# Fitting an antibody to a helical face of DsrH

The surface in question is a largely helical patch, bordered by strands and loops, on the sulfur relay protein DsrH from Shewanella. An antibody Fv covers it, meeting a mix of nonpolar and polar side chains.

Target sequence: MILHLIQQSPNQDRALACCLPFVQNHDTIMLLGDSINALLLAEWQNRLQPLNVRMLTVDVQARGLTQRLSHCTQISYQEFVSLSLNHSKVISW

Starting antibody: VH: QVQLQQSGPRLVRPSQTLSLTCAISGDSISNSSNFWSWIRQSPSRGLEWLGRTLYRQRWLNDYAVSVKSRITVNPDTSRNQFTLQLNSVTPEDTALYYCARDGIPSTVDTDADFYWGQGTLVTVSS VL: QSALTQPASVSGSPGQSITISCTGTSSDDDRIQITSWYQQHPDKAPKVLLYEVSRRPSGVSSRFSGSKSGNTASLTISGLQAEDQADYHCSSFAIRRGEVFGGGTKLTVL

Co-folded model of the target and the binder:
Amino acid sequence: MILHLIQQSPNQDRALACCLPFVQNHDTIMLLGDSINALLLAEWQNRLQPLNVRMLTVDVQARGLTQRLSHCTQISYQEFVSLSLNHSKVISW
Amino acid sequence: QVQLQQSGPRLVRPSQTLSLTCAISGDSISNSSNFWSWIRQSPSRGLEWLGRTLYRQRWLNDYAVSVKSRITVNPDTSRNQFTLQLNSVTPEDTALYYCARDGIPSTVDTDADFYWGQGTLVTVSS
Amino acid sequence: QSALTQPASVSGSPGQSITISCTGTSSDDDRIQITSWYQQHPDKAPKVLLYEVSRRPSGVSSRFSGSKSGNTASLTISGLQAEDQADYHCSSFAIRRGEVFGGGTKLTVL
């Protein structure tokens, strides 16, 4: 199980696009910072919908996206720490 | 009200193992919403997080890279306490050691002093 | 050195506002800018002032506020009082290193 960290939105770099082909079953994509803006784009909503995607509540709140991303799985800092410890490898893209 | 009470020797010789205990009252060590941490403080390095244990369906540990090869943090559910074991100590391990619940708190409680132990000054010398 | 940079000292007069900065490096340690702030009086354990950048525990005065801009978090203390004289520490989570602390800032109230 690999935890994939993405910190930039698709219009800032290609990290998320390069990451997707390597995502396997039981892997998790963790969207950090500006990368959560990917979910404002229909293309990326569709590509990410079948995957295990997580984001931080504080990142959503800081960008004023609480209502727009209310259907996404948002986690606390403590949950993120637990998630990182439960994956065998962490890759930052 | 949660209290953390520290115990353990205050003098340890170089190359030996530093062992400290943190007893918890007012909360359960198995409470899955909490981290149980060890932090130390010295004039030369300031505050330094050493590691933590947490319960999420199973016990998990998270250790600072600087001490990862020498440290163990063990929960003891029967005594509601957790321990620090730091092997092969040198004089550079001399510090004021704290245990803490949620060393980085997510709680809304009013008094963070109840979430840190009283501190134990451990001296490592011959 | 510390992974988070704080000024060594700051000072202010009663009633003024002051700001303490906490700047992370842009290193590749997967640093996550979720900052906490601690107040420490002499011979006492640190006390949490802020967590998750700007959230205050109940019982912490609204004179303490936090913000983040880029790689820098800031603690602002408004309406300085004599009891605010203390050391102030920031911390942040780094995915592969755990928690990291700044070097601390000594606040003097003149």

All structures and effects on binding are computed, and none has been checked by experiment. Numbering runs sequentially along each chain. Each round mutates the parent sequence, meaning the best design so far.

## Heavy-chain L60I + light-chain F93G + E99R

Heavy-chain L60 touches target L85. Light-chain F93 lies against target Y77, F80 and V81, while light-chain E99 hydrogen-bonds to that same Y77. What happens when all three change?

The combination is predicted to be harmful and is dropped. The antibody cannot be placed reliably, so its contacts are unknown. Losing an aromatic ring and reversing a charge are both plausible costs.

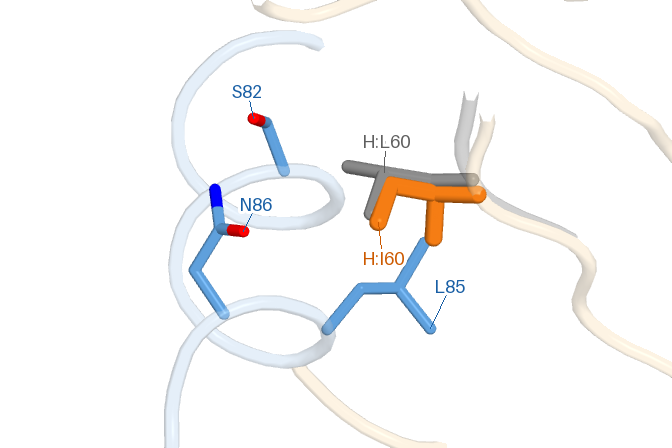
Heavy-chain L60I, old side chain gray and new orange, with target S82, L85 and N86 in blue. Dashes in these pictures mark polar contacts in a single prediction; the text counts only contacts that most of the models share.

## Light-chain I34D + F93H + I95P

Light-chain I34 contacts target L56 and Y77, light-chain F93 covers target Y77, F80 and V81, and light-chain I95 meets target L5 and F80. How do aspartate, histidine and proline compare?

The variant scores below the parent sequence, which stays. No dependable binding geometry emerges. Burying polar groups against nonpolar surface may be costly, and proline may distort its loop.

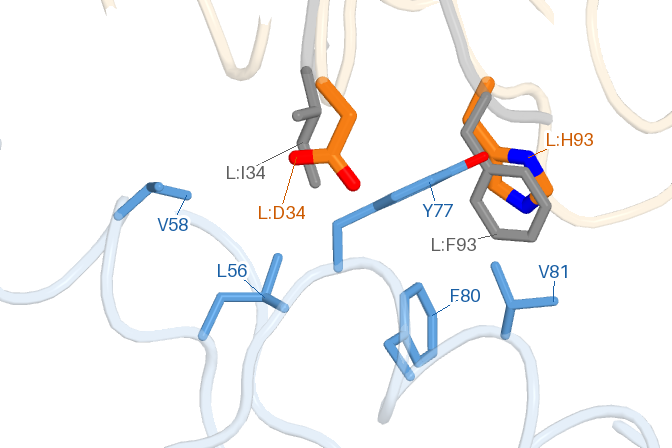
Light-chain F93H and I34D with target L56, V58, Y77, F80 and V81.

## Heavy-chain L54Y

Heavy-chain L54 only grazes target S82 and L85. What does tyrosine do here?

It is predicted to be harmless but brings no gain, so leucine stays. The tyrosine hydrogen-bonds to target S82, but the antibody shifts and heavy-chain F35 and R52 lose target V81. Gains and losses apparently cancel.

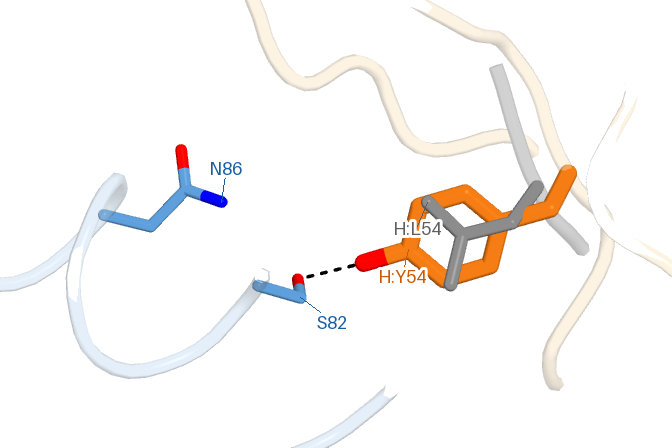
Heavy-chain L54Y with target S82 and N86.

## Heavy-chain F35R

Heavy-chain F35 rests against target Y77, Q78 and V81. How does arginine fare in its place?

It scores below the parent sequence and is discarded. The modeled placement is uncertain, but a charged group probably suits this partly nonpolar site poorly.

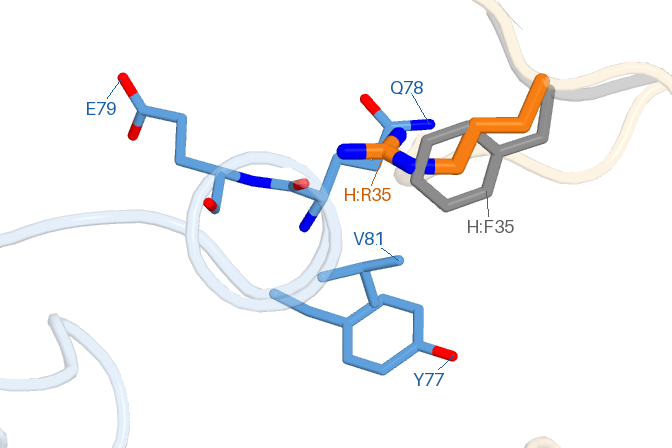
Heavy-chain F35R with target Y77, Q78, E79 and V81.

## Heavy-chain F35I + light-chain I34A + R96G

Heavy-chain F35 and light-chain I34 both touch target Y77, and light-chain R96 hydrogen-bonds to the backbone of target V90. What follows from shrinking all three?

The set is predicted to be harmful, leaving the parent sequence in place. With no trustworthy pose and three simultaneous mutations, this round cannot single out a cause.

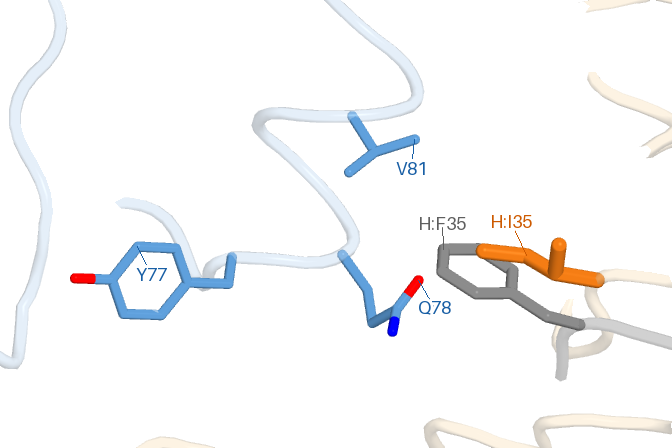
Heavy-chain F35I with target Y77, Q78 and V81.

## Heavy-chain F35I

What if isoleucine replaces the heavy-chain ring lying against target Y77, Q78 and V81, and nothing else changes?

This variant scores above the parent sequence and replaces it. Isoleucine keeps target Y77 and Q78, heavy-chain L54 takes up target V81, and heavy-chain R56 forms a salt bridge with target E79. Some light-chain contacts go, including E99's hydrogen bond. A smaller nonpolar residue may let its neighbors settle closer, and the preceding round's loss likely involved its light-chain mutations.

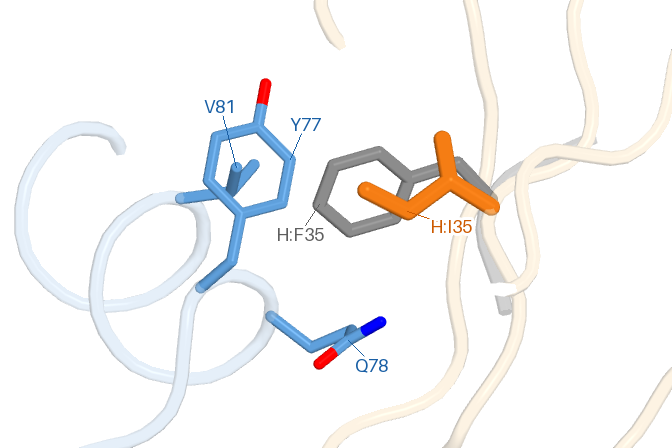
Heavy-chain F35I beside target Y77, Q78 and V81.

## Light-chain I32Y

Light-chain I32 just brushes target Q7. What is the effect of a larger, aromatic residue?

The design scores far below the parent sequence and is set aside. It has no reliable pose, so crowding by the ring is only a guess.

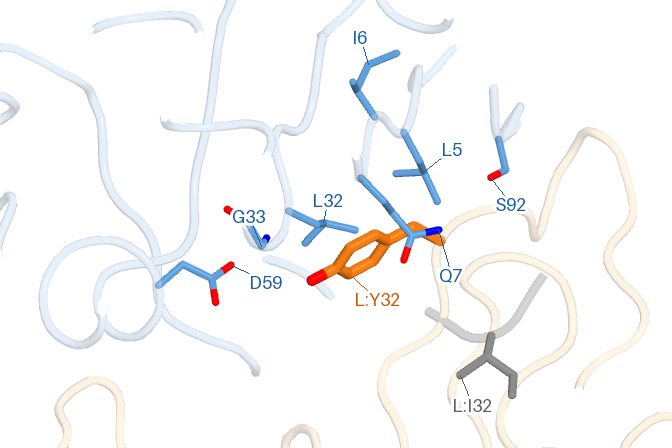
Light-chain I32Y with nearby target residues, including L5, Q7 and L32.

## Heavy-chain R56Q + G103N + light-chain I32Y

Heavy-chain R56 pairs with target E79 and touches target S82, heavy-chain G103 has no steady partner, and light-chain I32 skims target Q7. How do these mutations behave together?

They are predicted to be helpful, and all three enter the parent sequence. The glutamine gives up the salt bridge and lies against target Q78 and S82. The tyrosine meets target Q7, L32 and F80, while the asparagine makes no lasting contact. Since tyrosine alone scores poorly, one or both heavy-chain mutations may help accommodate it.

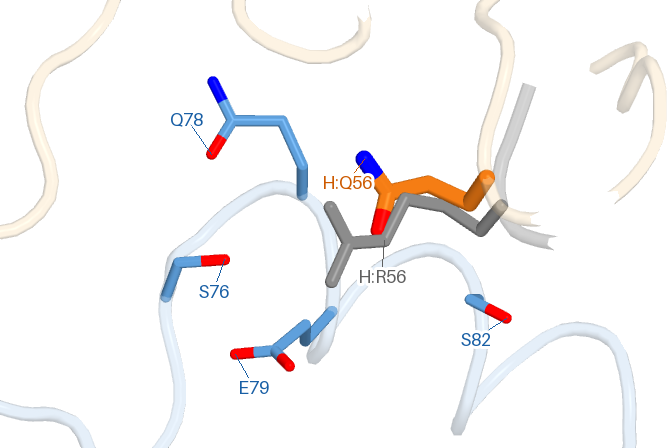
Heavy-chain R56Q with target S76, Q78, E79 and S82.

## Heavy-chain S33N + V108P + light-chain Y32L

Heavy-chain S33 makes a backbone hydrogen bond to target Q78. Heavy-chain V108 makes one to target Q61 and also touches target V58. Light-chain Y32 covers target Q7, L32 and F80. Where does changing them lead?

The result scores below the parent sequence and is not kept. Asparagine preserves its bond, but proline, which lacks a backbone NH, loses both its bond and target V58. Leucine only grazes target Q7. Either mutation could explain the decline.

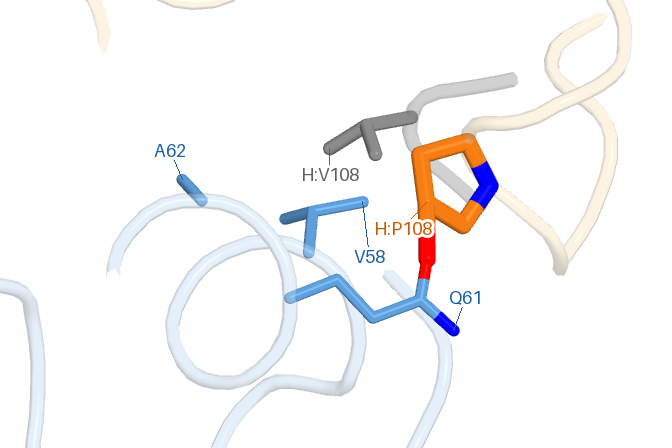
Heavy-chain V108P with target V58, Q61 and A62.

## Light-chain D29E

Light-chain D29 has no persistent target contact. Does lengthening it matter?

The mutation is predicted to be harmless, scoring about level, and the parent sequence stands. Glutamate also finds no partner, which fits a conservative change outside the contact surface.

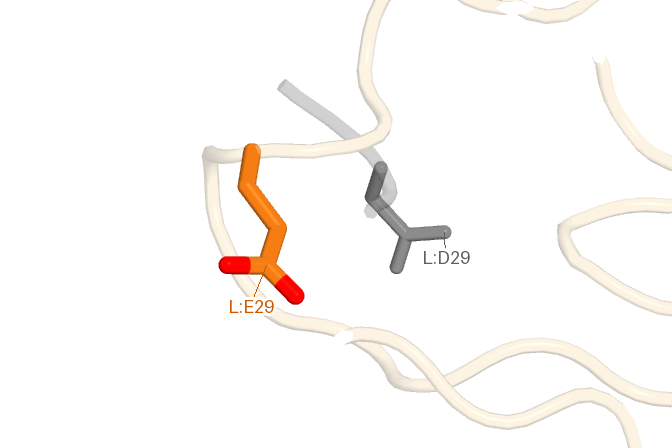
Light-chain D29E, with no target residue near enough to draw.

## Heavy-chain R52V + V108Y + light-chain R31Q

Heavy-chain R52 hydrogen-bonds to target Y77 and leans on target V81. Heavy-chain V108 meets target V58 and Q61, and light-chain R31 touches target S92. What does this trio of mutations do?

It is predicted to be very harmful and is rejected. Tyrosine keeps its predecessor's contacts and adds target A62, but the new valine loses contact and the glutamine scarcely reaches target S92. Removing heavy-chain R52 is a likely cause, though it is not tested alone.

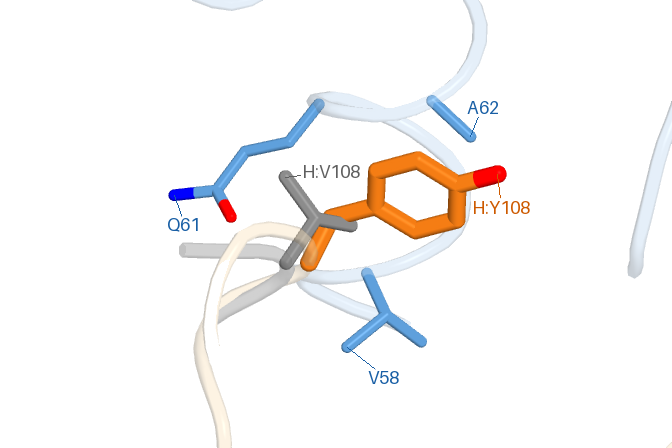
Heavy-chain V108Y with target V58, Q61 and A62.

## Light-chain I95M

Light-chain I95 now sits against target F80, V81 and S84. How does methionine compare?

It scores above the parent sequence and is carried forward. Methionine retains those contacts and adds target Y77, while light-chain R55 settles against target V58. A flexible, unbranched nonpolar side chain probably follows this surface more closely.

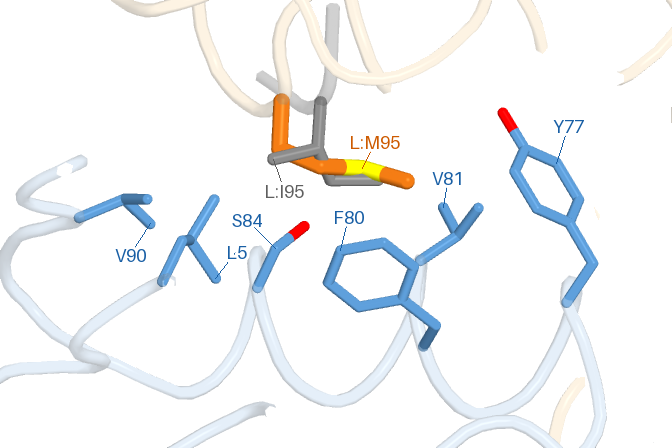
Light-chain I95M with target residues including Y77, F80, V81 and S84.

## Heavy-chain L60T + S106L + T107D

Heavy-chain L60 contacts target S82 and L85, heavy-chain S106 skims target T57, V58 and S76, and heavy-chain T107 touches target Q61. What comes of replacing them?

The variant falls far below the parent sequence, which is retained. Leucine rests on target S76, but threonine loses target L85 and aspartate loses target Q61. The antibody shifts, and heavy-chain I35 and R52 let go of target Y77. New hydrogen bonds from that arginine apparently cannot compensate.

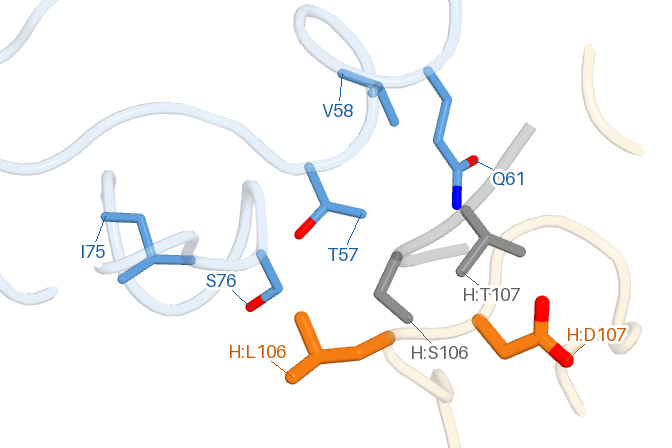
Heavy-chain S106L and T107D with target T57, V58, Q61, I75 and S76.

## Light-chain R55Y

Light-chain R55 lies against target V58 and hydrogen-bonds to its backbone. What does tyrosine change?

It is predicted to be harmful, so arginine stays. Tyrosine touches target V58 and A62 and hydrogen-bonds to target D59 and R63. However, light-chain E52 ends up near the similarly negative target D59, and heavy-chain T107 and V108 each lose a contact. These indirect costs may outweigh the local gains.

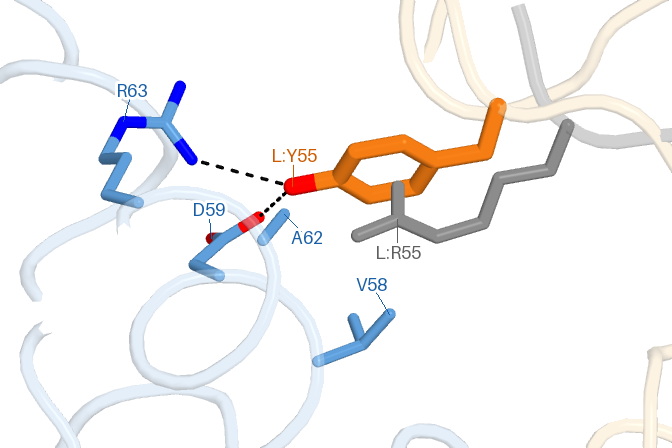
Light-chain R55Y with target V58, D59, A62 and R63.

## Heavy-chain R58M

Heavy-chain R58 hydrogen-bonds to target N86. How does a long, uncharged side chain fare?

Methionine scores far below the parent sequence and is not adopted. No convincing pose is found, but the arginine's hydrogen bond or charge may help orient the antibody.

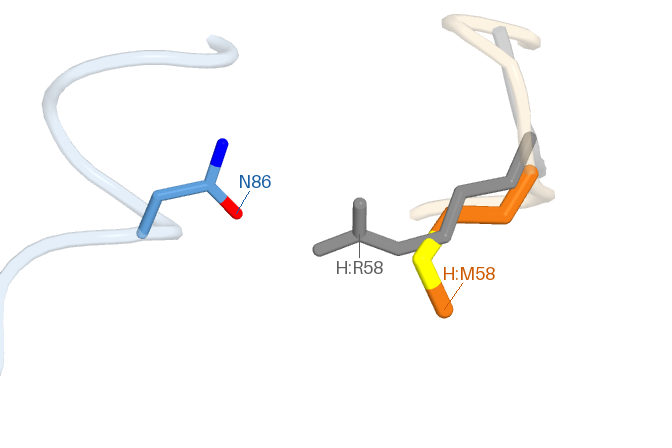
Heavy-chain R58M with target N86.

## Heavy-chain F35I + R56Q + G103N + light-chain I32Y + I95M

The best design carries these mutations and scores far above the start, with a confidently modeled interface.

Final antibody: VH: QVQLQQSGPRLVRPSQTLSLTCAISGDSISNSSNIWSWIRQSPSRGLEWLGRTLYQQRWLNDYAVSVKSRITVNPDTSRNQFTLQLNSVTPEDTALYYCARDNIPSTVDTDADFYWGQGTLVTVSS VL: QSALTQPASVSGSPGQSITISCTGTSSDDDRYQITSWYQQHPDKAPKVLLYEVSRRPSGVSSRFSGSKSGNTASLTISGLQAEDQADYHCSSFAMRRGEVFGGGTKLTVL

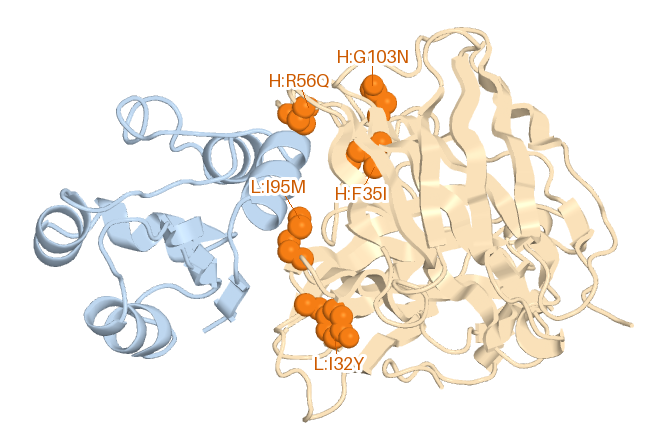
The final complex, target pale blue and antibody pale orange, with side chains that differ from the start as orange spheres.

The predictions favor fitted nonpolar cover over the target helix containing Y77, F80, V81 and L85. Compact heavy-chain I35 and flexible light-chain M95 supply it, alongside heavy-chain L54 and L60 and light-chain I34.

Around that core, they favor hydrogen-bonding arginines: heavy-chain R52 at target Y77, heavy-chain R58 at target N86, and light-chain R55 and R96 at the target backbone. Heavy-chain T107 and V108 hold target Q61. Light-chain Y32 is supported only together with heavy-chain Q56 and N103, and in the final model it is light-chain Q33 that covers target Q7 and L32.

The models disfavor putting charge into the nonpolar core, stripping away those arginines, and gaining local contacts at the expense of the surrounding interface.